Biochemist: The target is a DUF1508 domain-containing protein from Sediminicola, with this sequence: MIEIKKYNENVYRFRVTASTGHAILESIDFSNMEDIKNSVTELQASLNERKVFERRTDHSGKFIFQLKNKDGQLIGSSLPYSSEAGMENGIKNLKTYFDTISMFPEL

The starting design is an 88-residue minibinder: NEEEEEDLEFYELLAEALSEGDLELFAFLLSIFIRNVARNPRRLFRMIRFAIRKGVSARFLIRIFRRNLSPRLMREVRRIIRYVLRHQ

This is the structural model for those sequences.
């Protein structure tokens, strides 16, 4: 699911969490909600086609991925994973979430 | 608790969108919030009541809910909307 939080007047973030509650992606800071709306809408349209997941290691050797928009601008980063397989599963879960967001929710 | 804090954040964001007259942003935020609360009848009721008390039309709410819920859940949403309108 997507969560949006206002930290102060000009600082907003969104998070994507798995159905288990684990955080998958945390966004960069946005100055307003309209920029969040535009970013999320663009991601939903482009994650499967042109989006490039940039795979990296952090300073402690843990695995992260960065999500960039079509212009190469950073949108958000994953939490650190202890393995490459865990990171790749995180990428898969993110894609799966955005594939389902355009469907009617079922209870 | 954490669910109440998340809901309060969304109510503040929804109110901000309405105060700016940005109905597209309001619909976007509401669509996310619907997906987060749809399985909890109490949270769903509070969301509908909040929107109606803020002056959002029932027709507009139904349009947004219909995009995000099954026909079965839409019967419950319509029932809640009628109840809230009657008890304003």
């Amino acid at each position: 699911m997507i969560e949006i939080k206002k930290y102060n007047e000009n600082v907003y973030r969104f998070r994507v969490t798995a159905s288990t509650g684990h955080a998958i992606l945390e966004s960069i800071d946005f100055s307003n909600m309209e920029d969040i709306k535009n970013s999320v809408t663009e991601l939903q349209a482009s994650l499967n086609e042109r989006k490039v997941f940039e795979r990296r290691t952090d300073h402690s050797g843990k695995f992260i991925f960065q999500l960039k928009n079509k212009d190469g601008q950073l949108i958000g980063s994953s939490l650190p994973y202890s393995s490459e397989a865990g990171m790749e599963n995180g990428i898969k879960n993110l894609k799966t979430y955005f594939d389902t967001i355009s469907m009617f929710p079922e209870l | 608790n954490e669910e109440e804090e998340e809901d309060l954040e969304f109510y503040e964001l929804l109110a901000e969108a309405l105060s700016e007259g940005d109905l597209e942003l309001f619909a976007f935020l509401l669509s996310i919030f619907i997906r987060n609360v749809a399985r909890n009848p109490r949270r769903l009721f509070r969301m509908i009541r909040f929107a109606i008390r803020k002056g959002v039309s029932a027709r507009f709410l139904i349009r947004i809910f219909r995009r995000n819920l099954s026909p079965r859940l839409m019967r419950e949403v319509r029932r809640i909307i009628r109840y809230v309108l009657r008890h304003q």

Where does it sit?

Structural biologist: Its first two helices cover the target's strand residues M1 to K6 and Y12, and a helical face bearing M33, K37 and V40. Every structure and every gain or loss in binding here is computed, with none confirmed by measurement.

Biochemist: If we introduce L13W, F28A and L29Y, should we expect the binder to improve?

Structural biologist: No, expect a steep decline. Originally, binder L13 rests against target I4, Y12 and M33, binder F28 against target I36, K37 and V40, and binder L29 against target M33. This candidate cannot be placed reliably, so its contacts are unknown. The starting design remains our baseline.

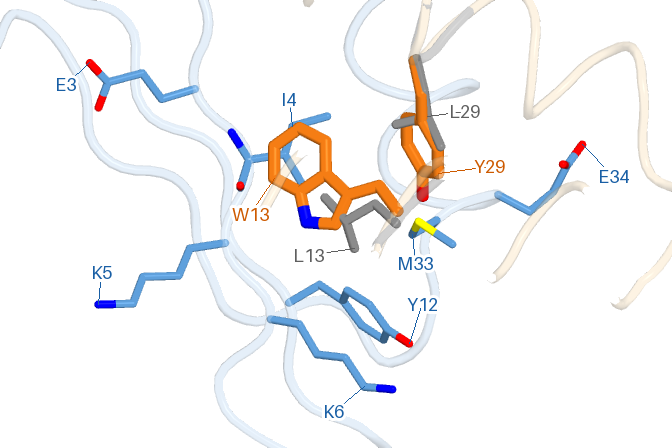
L13W and L29Y overlaid on the earlier pose, with old side chains gray, new ones orange, and target residues, including I4, Y12 and M33, blue. Here and below, any dashes link polar atoms that lie close in one sampled model; the text goes by what most predictions agree on, which may be fewer bonds.

Biochemist: Do E24K, L29A, L69E and L73R together hurt or help?

Structural biologist: They hurt predicted binding badly, leaving no dependable pose. Binder E24 forms a salt bridge with target K37, which lysine might repel, but the four replacements cannot be separated.

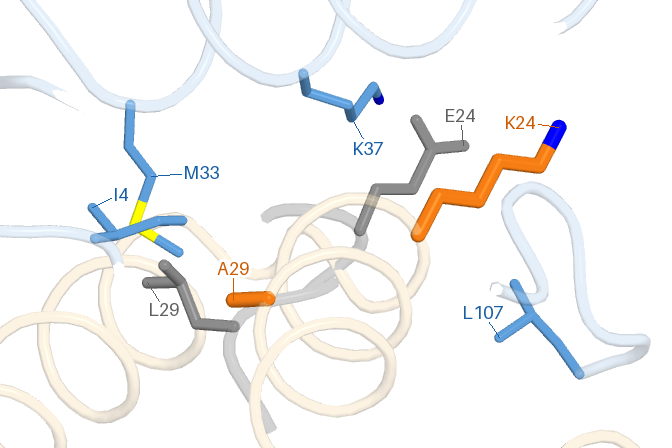
E24K and L29A with target I4, M33 and K37.

Biochemist: How does a candidate with L13F, L25Y and F28W fare against the baseline?

Structural biologist: Far worse, by prediction. These binder positions cover the target's patch around M33 and K37. Enlarging them all may crowd it, though no trustworthy pose emerges to check.

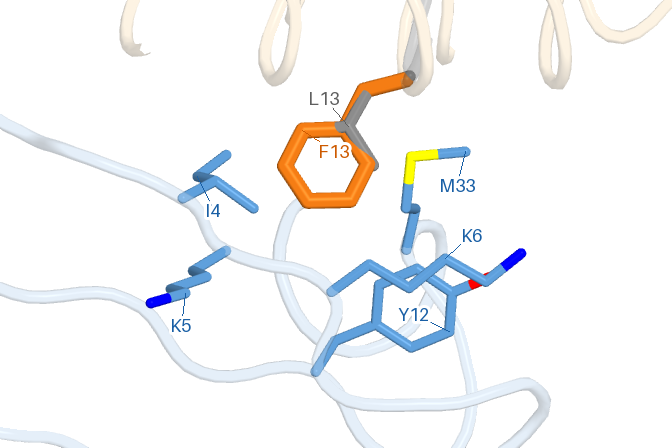
L13F overlaid on the earlier pose, near target I4, Y12 and M33.

Biochemist: Should we expect improvement from E6Y?

Structural biologist: Yes, improvement is expected. In helix 1, binder E6 sits near the like-charged target E3. Tyrosine lies against that glutamate and hydrogen-bonds to the target's I4 backbone, plausibly trading repulsion for useful contact. This becomes the baseline.

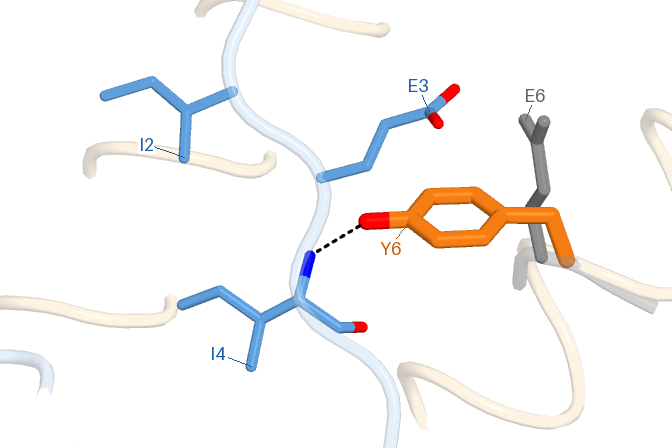
E6Y with target I2, E3 and I4.

Biochemist: Say whether Y6K, L13M, S70L and L73M hurt or help.

Structural biologist: They are predicted to hurt. Binder K6 gains a salt bridge to target E3 but lacks tyrosine's backbone bond. Binder M13 loses leucine's contacts with target K6 and Y12, and binder E16 loses its bond to that tyrosine. Binder positions 70 and 73 make no lasting contact. Any of the losses could contribute.

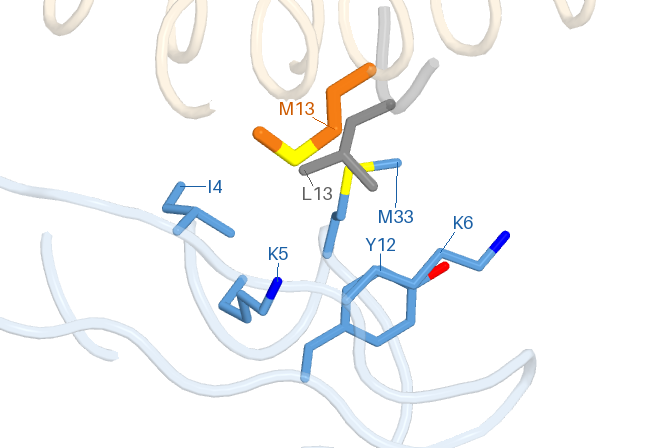
L13M with target I4, K6, Y12 and M33.

Biochemist: How does the combination of F10Q, E24S, I32L and I64V fare?

Structural biologist: Better in the prediction, and all four carry forward. Binder Q10 hydrogen-bonds to the target's I4 backbone and binder S24 to target K37, replacing glancing contacts. Binder L32 still meets target I2 and I4, while binder V64 newly reaches target F104. Binder L13 loses target Y12, and binder N36 loses its bond to the target's I2 backbone. No single replacement can claim the gain.

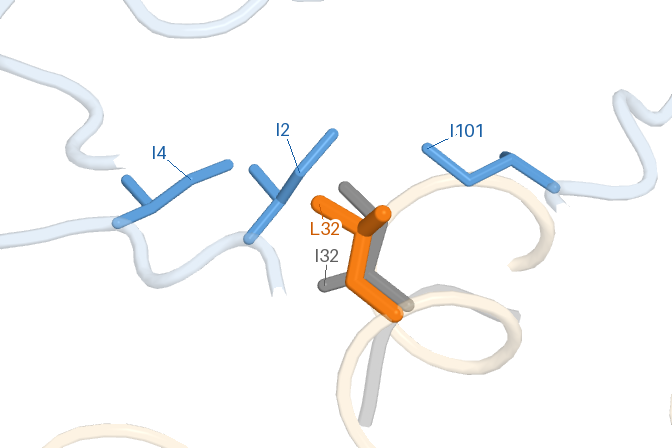
I32L with target I2, I4 and I101.

Biochemist: If we introduce E9H, L29F and N68K, should the binder improve?

Structural biologist: No, expect a decline. Binder H9 exchanges a salt bridge with target K5 for packing and a bond to the target's K6 backbone. Binder F29 adds target I4, and binder K68 meets target F104. The pose shifts, however, and binder L13 and F28 lose target K6 and M103 respectively, so the cause is unclear.

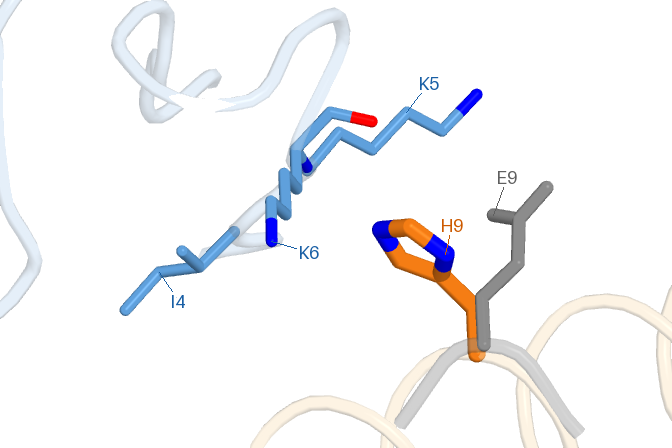
E9H with target I4, K5 and K6.

Biochemist: Does K54N hurt or help?

Structural biologist: Neither, as modelled. Both side chains at this helix 3 position lack steady target contact, and the baseline stands.

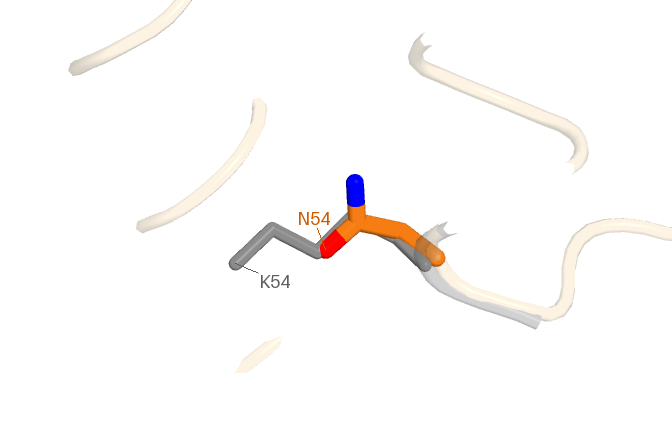
K54N, with no target residue close enough to draw.

Biochemist: How does L13A compare with the baseline?

Structural biologist: It is predicted to fare far worse. The binder's leucine spans target I4, K6 and M33, while alanine reaches only the methionine. Binder E16 also loses target K6, Y12 and M33, suggesting that leucine both fills this patch and steadies its helix 1 neighbour.

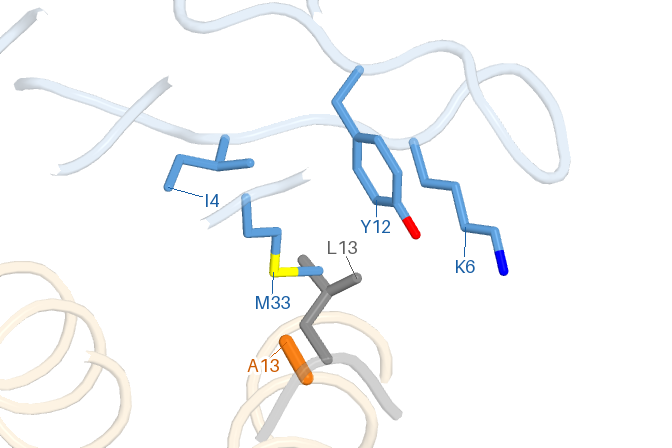
L13A with target I4, K6, Y12 and M33.

Biochemist: Should we expect a gain from R35Q, N36Q and L61V?

Structural biologist: Yes, a gain is expected, making this the baseline. In helix 2, binder Q36 stays against target M1 and restores the bond to the target's I2 backbone, perhaps through longer reach. Binder Q35 gives up arginine's bond to the target's T100 backbone, and contacts with target S102 to F104 fade. Binder position 61 has no steady contact either way. Credit belongs to the set.

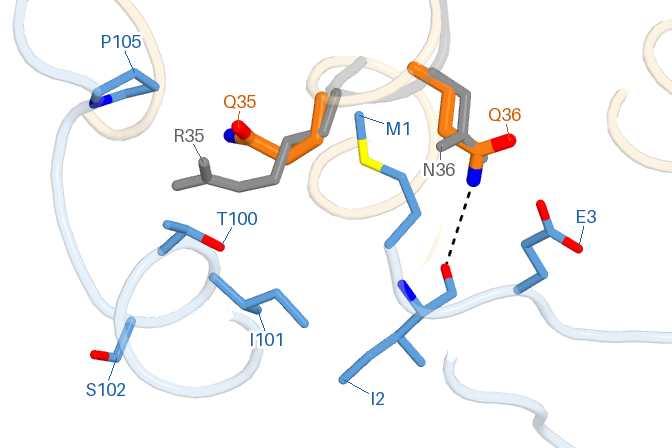
N36Q and R35Q with target M1, I2 and T100.

Biochemist: Say whether L29V hurts or helps.

Structural biologist: Neither, by prediction, so leucine stays. Valine only grazes target I4 and M33, where leucine sits against the methionine. Binder Q36 also loses its backbone bond, so that bond alone may count for little.

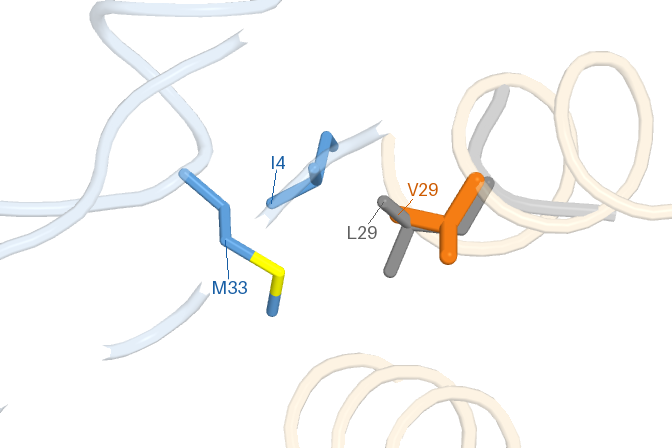
L29V with target I4 and M33.

Biochemist: How does F28I fare?

Structural biologist: Far worse in the model, with no reliable placement. From helix 2, binder F28 covers target K37 and V40. A shorter, branched side chain probably cannot replace the ring's broad surface.

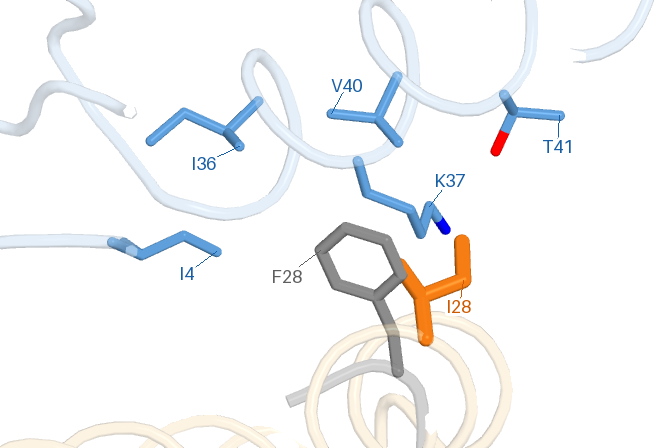
F28I with target I36, K37 and V40.

Biochemist: If we introduce S19R, should we expect improvement?

Structural biologist: No, expect no meaningful change. Neither residue at this helix 1 position holds onto the target. Binder S31 picks up target F104, but the baseline is unchanged.

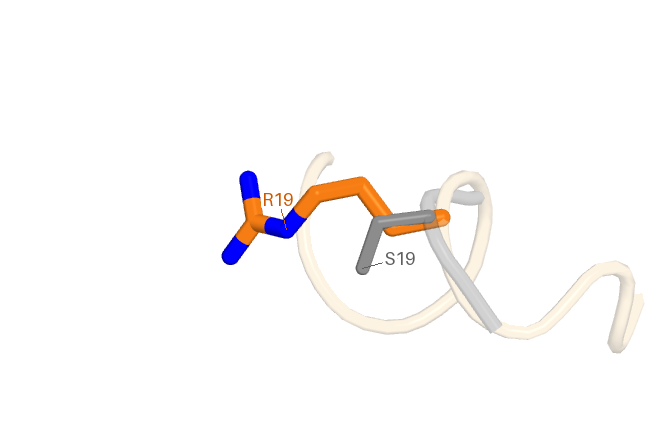
S19R, with no target residue within drawing range.

Biochemist: Does F26A hurt or help?

Structural biologist: It hurts predicted binding. Neither side chain steadily touches the target, so contacts do not explain it. The ring might support the binder's own fold around helix 2.

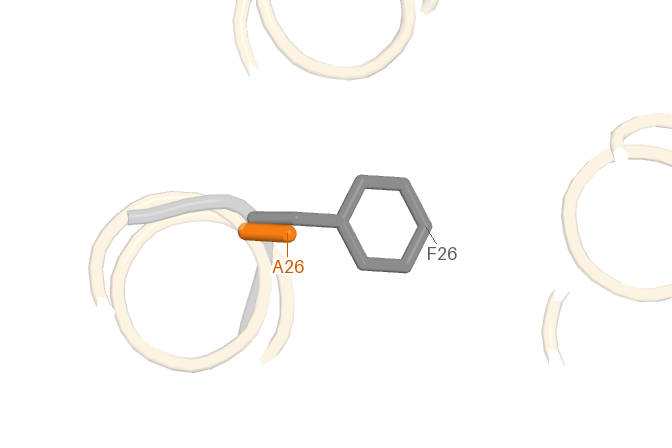
F26A, with no target residue near enough to show.

Biochemist: How does a candidate with D22K, S24W, F28Q and S70I fare?

Structural biologist: Far worse, as computed, and its pose is uncertain. It removes binder D22's like charge near target E34, but also the serine bonded to target K37 and the ring over target V40. Binder S70, in a loop, only brushes target P105 beforehand. Losing the ring may suffice, judging from F28I.

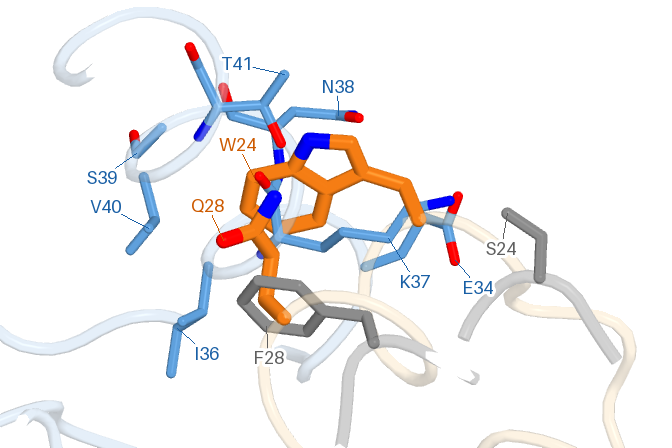
F28Q and S24W overlaid on the earlier pose, near target E34, K37 and V40.

Biochemist: Should we expect E9Y to improve the binder?

Structural biologist: No, expect a large decline. The binder's glutamate only skims target K5, whereas tyrosine lies against target K5 and K6 and bonds to the latter's backbone. Yet binder Q10 and Q36 lose their backbone bonds, and binder L13 loses target K6. As with histidine, a ring here may displace better contacts.

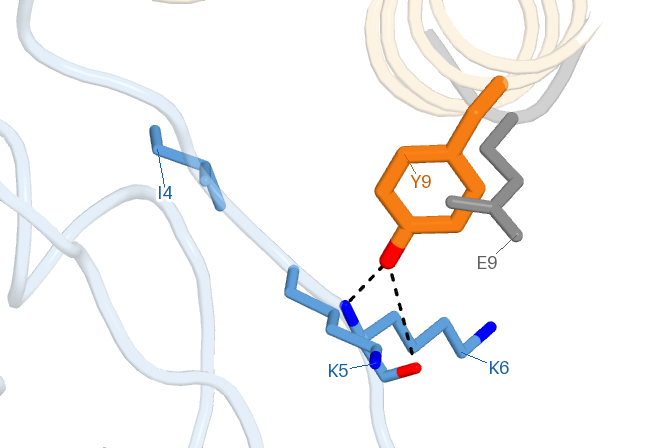
E9Y with target I4, K5 and K6.

Biochemist: Which design comes out best?

Structural biologist: The one carrying E6Y, F10Q, E24S, I32L, R35Q, N36Q, L61V and I64V, predicted to be far better than the start, with a confidently modelled interface: NEEEEYDLEQYELLAEALSEGDLSLFAFLLSLFIQQVARNPRRLFRMIRFAIRKGVSARFVIRVFRRNLSPRLMREVRRIIRYVLRHQ

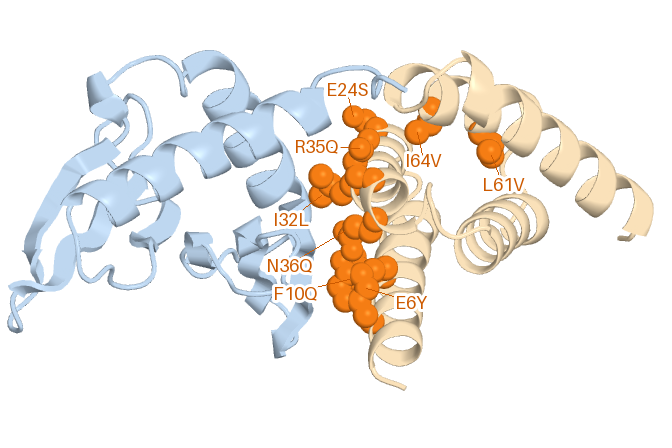
The final complex, with the target pale blue, the binder pale orange and side chains that differ from the start as orange spheres.

Biochemist: What does this target want from a binder?

Structural biologist: The predictions favor a hydrophobic centre, with binder L13 against target I4, K6 and M33, and binder F28 over target K37 and V40. Single replacements support both. Binder L25, L29 and L32 complete the packing, and position 29 tolerates valine.

Around that centre, they favor tyrosine over glutamate at binder position 6, beside target E3. The best design also has binder Q10 and Q36 bonding to the target's strand backbone, binder E16 pairing with target K6 and Y12, and binder S24 bonding to target K37, though none of these is tested alone.

They argue against shrinking binder L13, replacing its F28, stripping its F26 ring or putting a ring at its position 9, where added contacts come with the loss of existing ones.